# Tuning an antibody against a bacterial HTH OST-type domain

The target was a bacterial HTH OST-type domain-containing protein.

Target sequence, whose residues carry no prefix below: MRTLRTAVEQTADDDGWAHLGKVGQYISNNSSFSPVNYGYKKLSDLIRASELFDIDTREKNVVFIRSPEK

Starting antibody Fv, with heavy (H:) and light (L:) chains each numbered sequentially: VH: EVQLVESGGGLVQPGGSLRLSCAASGFTLSMYLMNWVRQAPGKGLEWVGQIYPFKPTQTTHYAESVKGRFTISRDDSKNSLYLQMNSLKTEDTAVYYCAREDVFGYDGTDYWGQGTTVTVSS VL: DIVMTQTPLSLSVTPGQPASISCKSSQSVVNKVGTNYLNWVLQKPGQSPQRLIYEASKRASGVPDRFSGSGSGTDFTLKISRVEAEDVGVYYCMQELEPLTFGQGTKLEIK

Computed backbone of the complex, before any changes:
């Protein structure tokens, strides 16, 4: 899960929202992390199941994610 | 750029063997769920099998029609996927595609190779 | 295995007219977090297949807005609001919850 948090942090815009595709590209370029190792076929499904992130589905079903503020 | 290139197709007699290769570029193949799909002449798409990411000898699943005769493997050092086909039958005649499943579930784009043709005939 | 059944198996459509293709699965294709693992794939003449729709209703990158997918569970529909000449080919529904299974395909032709 540390890999997910790092990827979100490294790809987020100034408002803290990260495009899911950029998160995925970051993970694939910088780690050997796979959602399959957590029992999920797709990264988007693992993110939803983790409940660690805010999820904003925008126009044309484009998904953004953000670490919640504390 | 993501590319998949199949090779190793050809003409083979019934009962023969053939090994197909799928060379990947632009991504790390072992991170993705990879599929073999075939298409007999004039017919629809038929799933052949898949290999799960990361583990070199990992979980594979096969269509009932090829189970016990076909084996999927990969070589991470060559970034390549393989289909070993044994005890070939005339009904195995098809174009064989390798395809990358979208494990990131987000952009919707899958990637398919151009296919390689296998003909099983006397 | 989950059996995917497409209706119709062929369509002949005048350019500019709508088209609709049905896909029914023998059992639910919804995963444990509520995602419909249902795709629509187009194979144009002489080309490799390409995905149009994933998760029942989401368009893959670059797919025109005239394509839309709907449905959930076991009943799914692909619609083309205005068919163009470049849309000819064979359309497959495909599920990815179990090992992949395809529908029989629907051939779209221009009349």
């Amino acid at each position: 899960m540390r890999t997910l948090r790092t990827a979100v942090e490294q790809t987020a815009d100034d408002d803290g929202w990260a495009h899911l595709g950029k998160v995925g590209q970051y993970i694939s370029n910088n780690s050997s992390f796979s959602p399959v190792n957590y029992g999920y076929k797709k990264l988007s499904d693992l993110i939803r199941a983790s409940e660690l992130f805010d999820i904003d589905t925008r126009e044309k079903n484009v998904v953004f994610i953000r670490s919640p503020e504390k | 750029e993501v590319q998949l290139v199949e090779s190793g197709g050809g003409l083979v007699q019934p009962g023969g063997s053939l090994r197909l290769s799928c060379a990947a570029s632009g991504f790390t193949l072992s991170m993705y769920l990879m599929n073999w799909v075939r298409q007999a002449p004039g017919k629809g798409l038929e799933w052949v099998g898949q290999i799960y990411p990361f583990k070199p000898t990992q979980t594979t699943h096969y269509a009932e029609s090829v189970k016990g005769r076909f084996t999927i493997s990969r070589d991470d050092s060559k970034n390549s996927l393989y289909l070993q086909m044994n005890s070939l039958k005339t009904e195995d005649t098809a174009v064989y595609y390798c395809a990358r499943e979208d494990v990131f579930g987000y952009d919707g784009t899958d990637y398919w190779g151009q296919g390689t043709t296998v003909t099983v005939s006397s | 295995d989950i059996v995917m059944t497409q209706t119709p198996l062929s369509l002949s459509v005048t350019p500019g007219q709508p088209a609709s293709i049905s896909c029914k699965s023998s059992q639910s294709v919804v995963n444990k977090v509520g995602t419909n693992y249902l795709n629509w794939v187009l194979q144009k003449p002489g080309q490799s297949p390409q995905r149009l729709i994933y998760e029942a209703s989401k368009r893959a990158s670059g797919v025109p807005d005239r394509f839309s997918g709907s449905g959930s569970g076991t009943d799914f529909t692909l619609k083309i609001s205005r068919v163009e000449a470049e849309d000819v080919g064979v359309y497959y529904c495909m599920q990815e919850l179990e090992p992949l299974t395809f529908g029989q395909g629907t051939k779209l032709e221009i009349k």

All structures and binding outcomes here came from computational prediction, not measurement.

## 1. L:Val33Lys

In CDR-L1, L:Val33 rested against the target's Asp45 and Ala49. For the L:Val33Lys variant, we'd expect weaker binding than for the starting design, which remained the parent sequence.

The candidate could not be placed reliably on the target. Lysine might seem a natural partner for Asp45, but this spot may suit a compact, nonpolar side chain better.

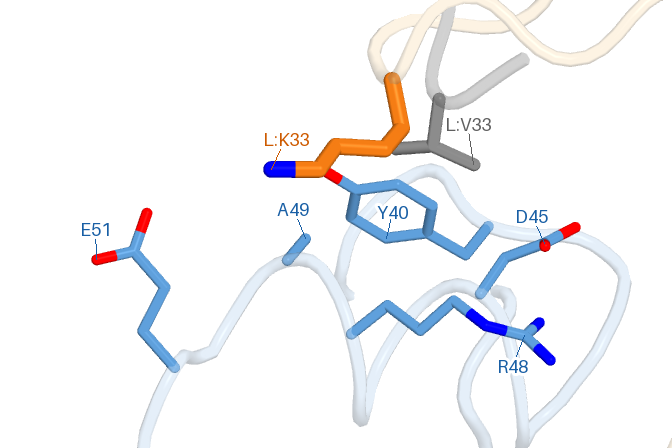
L:Val33Lys, with the old side chain in gray, the new one in orange, and target residues including Asp45, Arg48 and Ala49 in blue. Here and below, any dashes link polar atoms that lie close in one sampled model; a bond that most other predictions lack is treated as absent in the text.

## 2. H:Tyr32Thr + L:Lys32Leu + L:Tyr37Asp

H:Tyr32 in CDR-H1 only grazed Ser28. In CDR-L1, L:Lys32 lay against Tyr40, while L:Tyr37 touched Lys41 and Lys42 and hydrogen-bonded to Asp45. With all three substituted, the prediction was that the antibody may well bind less avidly, and none was kept.

No dependable binding arrangement emerged. Losing those contacts may have contributed, but no single substitution could be blamed.

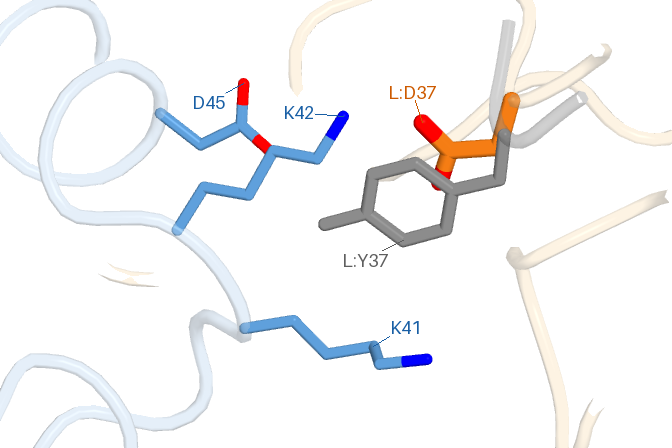
L:Tyr37Asp beside the target's Lys41, Lys42 and Asp45.

## 3. H:Phe104Ile

The ring of H:Phe104 in CDR-H3 sat against Gly24, Ile27, Ser28 and Leu43, all in target helices. H:Phe104Ile was expected to leave binding about as it was, so the parent sequence stood.

Isoleucine touched Leu20, Gly24 and Leu43, and its backbone hydrogen-bonded to Ser44. These gains may have roughly offset the loss of Ile27 and Ser28.

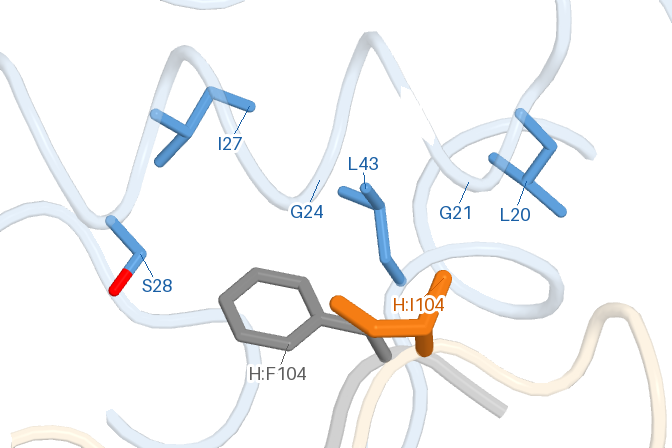
H:Phe104Ile among target residues including Leu20, Gly24, Ile27 and Leu43.

## 4. H:Asp107Leu

Further along CDR-H3, H:Asp107 had no consistent contact with the target. With leucine in place, the binder outperformed the parent sequence in the prediction, and the substitution was carried forward.

Leucine found no regular partner either, but other contacts moved. H:Met31 shifted from Ser28 to Gly24 and Gln25, H:Phe54 gained Pro35, H:Leu33 left Lys41, and H:Pro53 left Val36. Removing the charge may have changed how the loop settled, though the contacts offered no direct explanation.

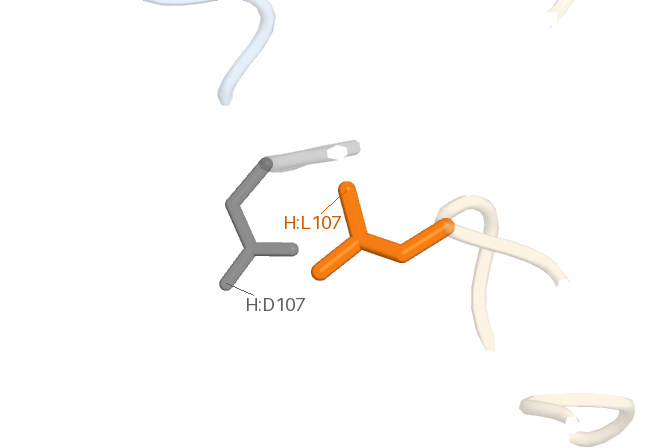
H:Asp107Leu, with the old binder overlaid on the new pose and no target residue close enough to draw.

## 5. H:Tyr106Phe

In the new parent sequence, H:Tyr106 of CDR-H3 leaned on Leu20, Val62 and Val63. The change to phenylalanine, which removes only the hydroxyl, seemed to hurt predicted binding and was dropped.

The ring now met Ser44, Arg48 and Val63, while H:Phe104 traded Ile27 and Ser28 for Leu43. The hydroxyl may have helped position the ring and its loop.

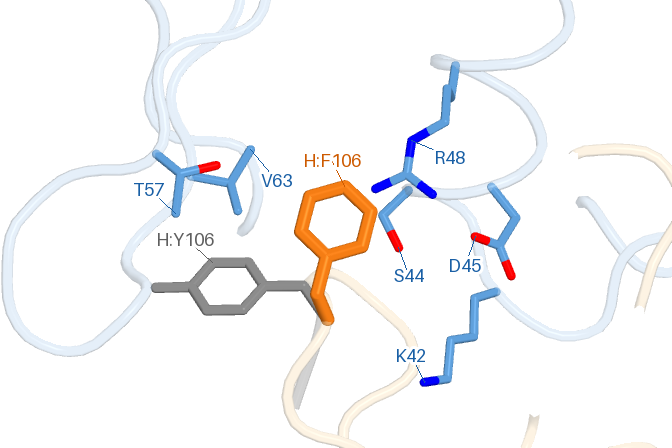
H:Tyr106Phe near the target's Ser44, Arg48 and Val63, with the old binder overlaid on the new pose.

## 6. H:Gly108Gln

H:Gly108, also in CDR-H3, made only glancing contact with Lys42. For the glutamine variant, we'd expect binding to be weaker than the parent sequence's, so glycine stayed.

Glutamine made no lasting target contact. H:Val103 lost its packing against Lys41, and H:Phe104 again exchanged Ile27 and Ser28 for Leu43. Glycine permits backbone shapes that other residues resist, and the loop may have relied on one.

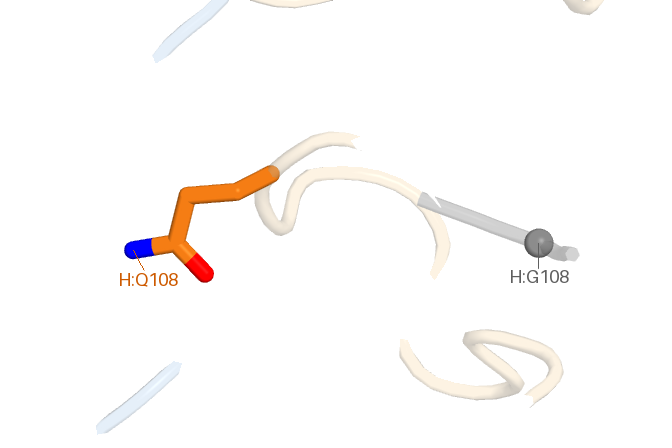
H:Gly108Gln, with the old binder superimposed on the new pose and no target residue within drawing range.

## 7. H:Phe104Ile

This substitution returned in a parent sequence carrying H:Leu107, where H:Phe104 touched Gly24, Ile27 and Ser28. With isoleucine, the modelling suggested, the antibody may well bind more avidly. The candidate became the parent sequence.

Isoleucine reached Leu20, Gly24 and Leu43 and formed a main-chain hydrogen bond with Ser44. H:Val103 gained Lys42 and H:Tyr106 moved from Leu20 to Ser44, although L:Glu96 lost its salt bridge to Lys42. Unlike in candidate 3, the outgoing phenylalanine lacked the Leu43 contact, so isoleucine perhaps had more to add. A substitution's value can depend on its neighbours.

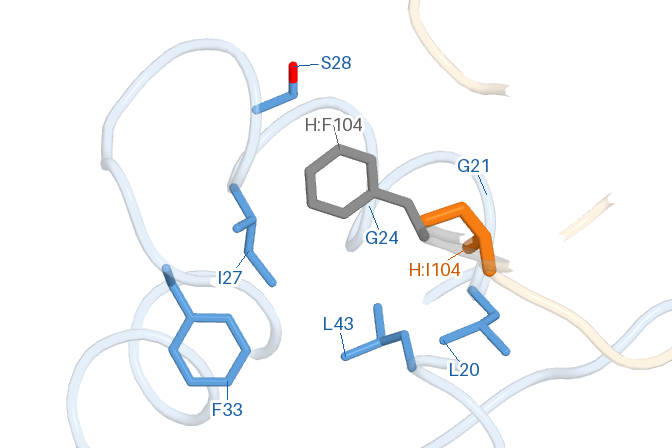
H:Phe104Ile with target residues including Leu20, Gly24, Phe33 and Leu43.

## 8. H:Glu101Tyr

H:Glu101 in CDR-H3 formed a salt bridge with Lys41, in a target loop. H:Glu101Tyr was expected to weaken binding and was not retained.

Tyrosine lay against Lys41 and Lys42 and hydrogen-bonded to the Lys41 backbone. The antibody shifted, gaining backbone bonds from H:Gly105 to Leu43 and Ser44 but losing contacts at H:Met31 and H:Phe54. The new interactions apparently could not make up for the charge pair and the disturbed packing.

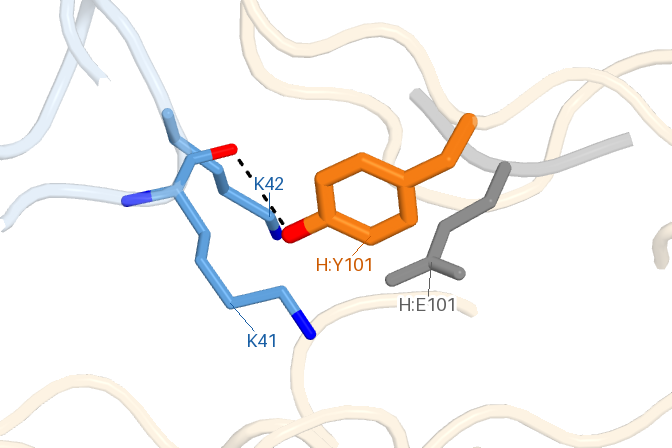
H:Glu101Tyr next to the target's Lys41 and Lys42.

## 9. H:Phe54Trp

In CDR-H2, H:Phe54 covered Ser34, Pro35 and Val36. With tryptophan in place, the binder roughly matched the parent sequence in predicted binding, and phenylalanine stayed.

The larger ring touched Ser28, Ser34 and Pro35. H:Pro56 picked up Ser32 and the L:Glu98 backbone bonded to Lys41, while CDR-H3 lost some packing on Lys42 and Leu43. The site seemed to accommodate a bigger aromatic without rewarding it.

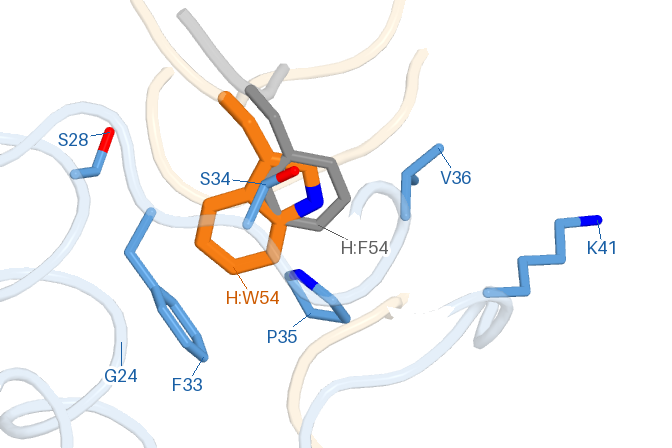
H:Phe54Trp with target residues including Ser28, Ser34, Pro35 and Val36.

## 10. L:Glu98Asp

L:Glu98 in CDR-L3 just brushed Lys41. The change to the shorter aspartate seemed to do essentially nothing for computed binding and was not adopted.

Aspartate had no persistent target contact, and L:Glu96 regained its salt bridge with Lys42. L:Glu98 was probably too peripheral for its length to matter much.

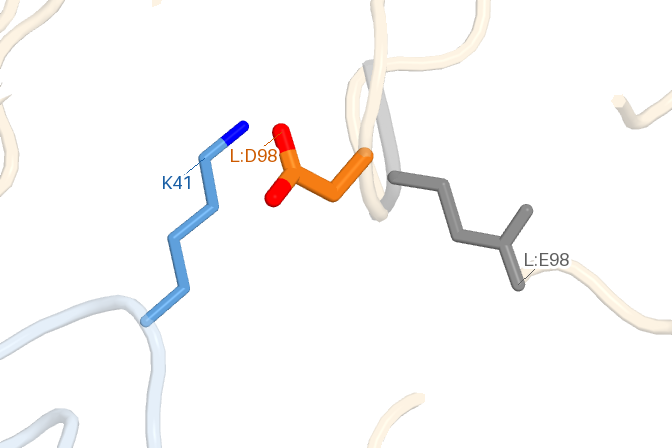
L:Glu98Asp and the target's Lys41.

## 11. H:Phe54Ile

Here the H:Phe54 ring, lying across Ser34, Pro35 and Val36, gave way to a branched aliphatic side chain. For this variant, we'd expect binding to be far weaker than the parent sequence's. It was discarded.

Isoleucine did not keep hold of the target. H:Lys55 and H:Pro56 met Ser28 and Ser32 respectively, and H:Met31 lost Gly24. Since tryptophan had been tolerated, the site likely needed a broad aromatic face, with hydrophobicity alone being insufficient.

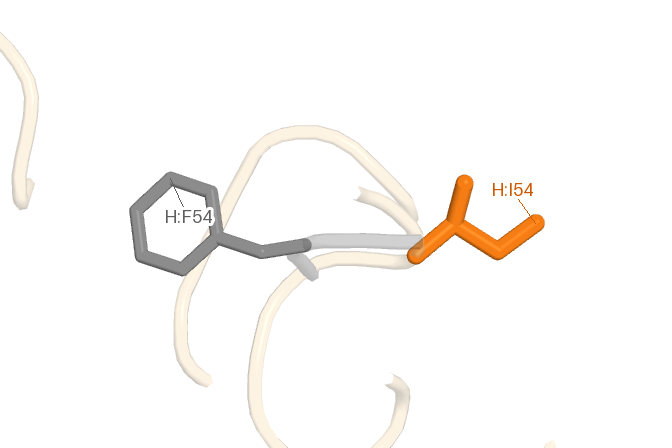
H:Phe54Ile, with the old binder laid over the new pose and no target residue near enough to show.

## 12. H:Ile104His

H:Ile104 nestled against Leu20, Gly24 and Leu43, with its backbone bonded to that of Ser44. With histidine, the prediction indicated, the antibody may well bind less avidly, so isoleucine remained.

Histidine preserved the backbone bond and the contacts with Gly24 and Leu43, but lost Leu20. A polar ring was probably a poorer match for this leucine-lined patch.

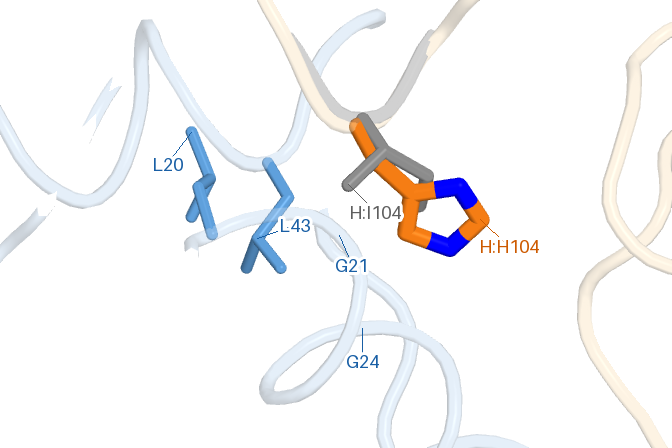
H:Ile104His beside the target's Leu20, Gly21, Gly24 and Leu43.

## 13. H:Val103Ile

H:Val103 in CDR-H3 rested on Lys41 and Lys42 and shared a backbone hydrogen bond with Leu43. H:Val103Ile was expected to weaken binding, leaving the parent sequence unchanged.

Isoleucine made the same contacts, so they did not explain the result. Its extra carbon may simply have crowded a snug site.

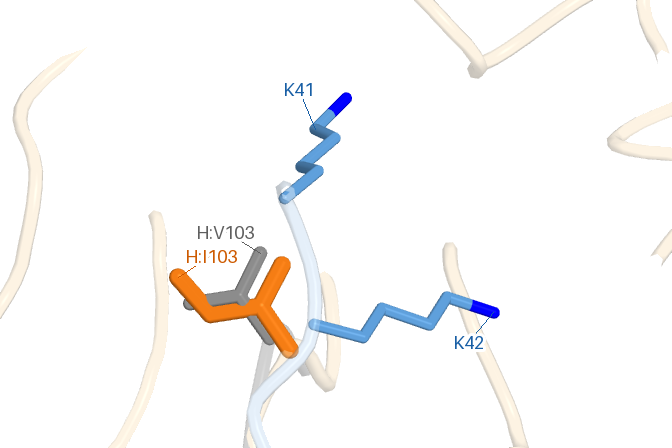
H:Val103Ile alongside the target's Lys41 and Lys42.

## 14. H:Lys55Pro + H:Thr57Ile + L:Tyr37Glu

In CDR-H2, H:Lys55 skimmed Ser32 and H:Thr57 had no regular target partner. L:Tyr37 touched Lys41 and Lys42 and hydrogen-bonded to Asp45. With all three substitutions in place, the binder outperformed the parent sequence in the prediction, and they were carried forward together.

H:Pro55 settled on Ser32 and made a backbone hydrogen bond to Ser34, while H:Ile57 remained unengaged. L:Glu37 formed a salt bridge with Lys42, despite sitting near the similarly charged Asp45. Elsewhere, H:Tyr52 gained a hydrogen bond to the Lys41 backbone, though some contacts with Val36, Leu43 and Arg48 disappeared.

A stiffer loop and the new charge pair could each have helped, but their contributions were not separated. Candidate 2 had also put an acid at L:37, though a shorter one with different accompanying substitutions.

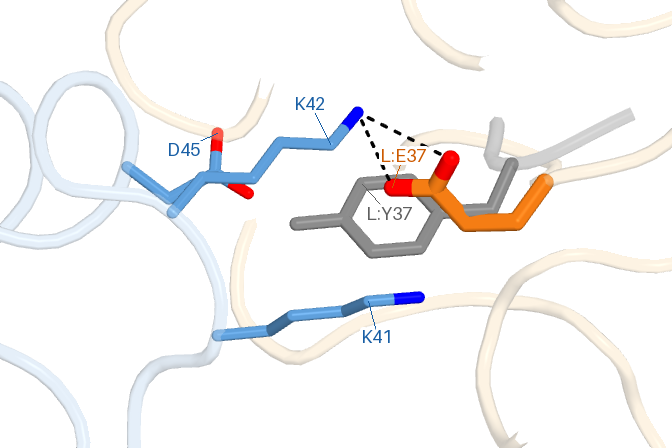
L:Tyr37Glu with the target's Lys41, Lys42 and Asp45.

## 15. H:Pro55Thr

H:Pro55 contacted Ser32 and bonded through its backbone to Ser34. The change to threonine seemed to hurt predicted binding, and proline was retained.

Threonine held neither contact. H:Phe54 also lost Ser34, and H:Tyr52 lost its bond to Lys41. This single substitution suggested that proline's rigidity helped organize CDR-H2.

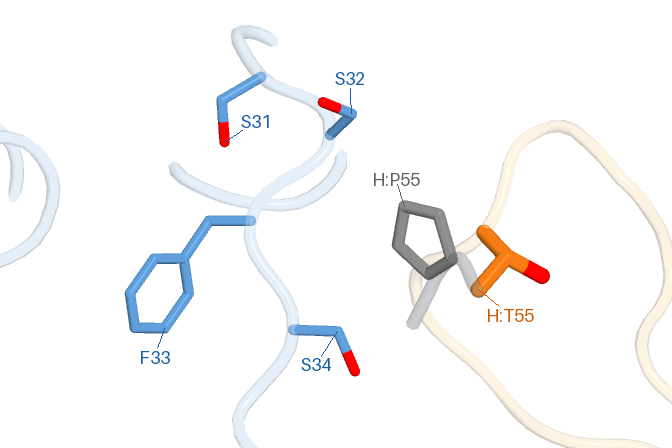
H:Pro55Thr near the target's Ser31, Ser32, Phe33 and Ser34.

## What this target wants from a binder

Candidate 14 was the best overall, with predicted binding far better than the starting design's. It carried H:Lys55Pro + H:Thr57Ile + H:Phe104Ile + H:Asp107Leu + L:Tyr37Glu, and its interface was modelled with confidence.

Final sequence: VH: EVQLVESGGGLVQPGGSLRLSCAASGFTLSMYLMNWVRQAPGKGLEWVGQIYPFPPIQTTHYAESVKGRFTISRDDSKNSLYLQMNSLKTEDTAVYYCAREDVIGYLGTDYWGQGTTVTVSS VL: DIVMTQTPLSLSVTPGQPASISCKSSQSVVNKVGTNELNWVLQKPGQSPQRLIYEASKRASGVPDRFSGSGSGTDFTLKISRVEAEDVGVYYCMQELEPLTFGQGTKLEIK

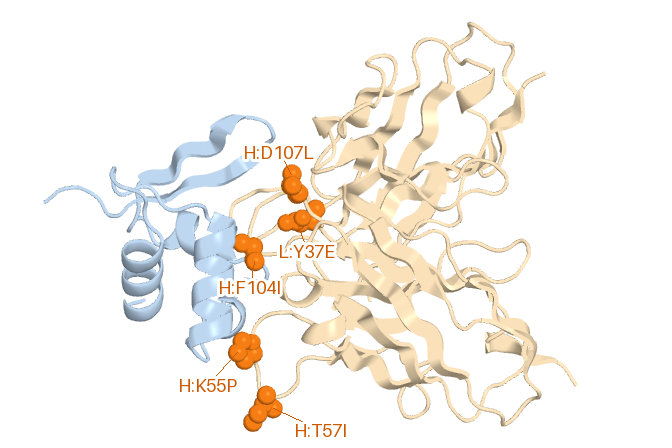
The whole final complex, with the target in pale blue, the binder in pale orange and side chains that differ from the start as orange spheres.

The predictions favored a CDR-H3 whose backbone hydrogen-bonds to Leu43 and Ser44, with valine at H:103, isoleucine at H:104 reaching Leu20, tyrosine at H:106 and glycine at H:108. They preferred leucine to aspartate at H:107, which touched Asn61 in the final model. In CDR-H2, they favored an aromatic ring at H:54 against Ser34 and Pro35, followed by proline at H:55.

The target's Lys41 and Lys42 were met by acids at H:101 and L:37, although the latter was never tested alone. Nearby, a small nonpolar residue at L:33 appeared to suit the surface at Asp45 and Ala49.

Above all, the predictions argued against giving up the aromatic ring at H:54. They also disfavored trading away the H:101 salt bridge, enlarging H:Val103, putting histidine at H:104 or lysine at L:33, removing the H:Tyr106 hydroxyl, and replacing the proline or glycine that probably shaped the binding loops.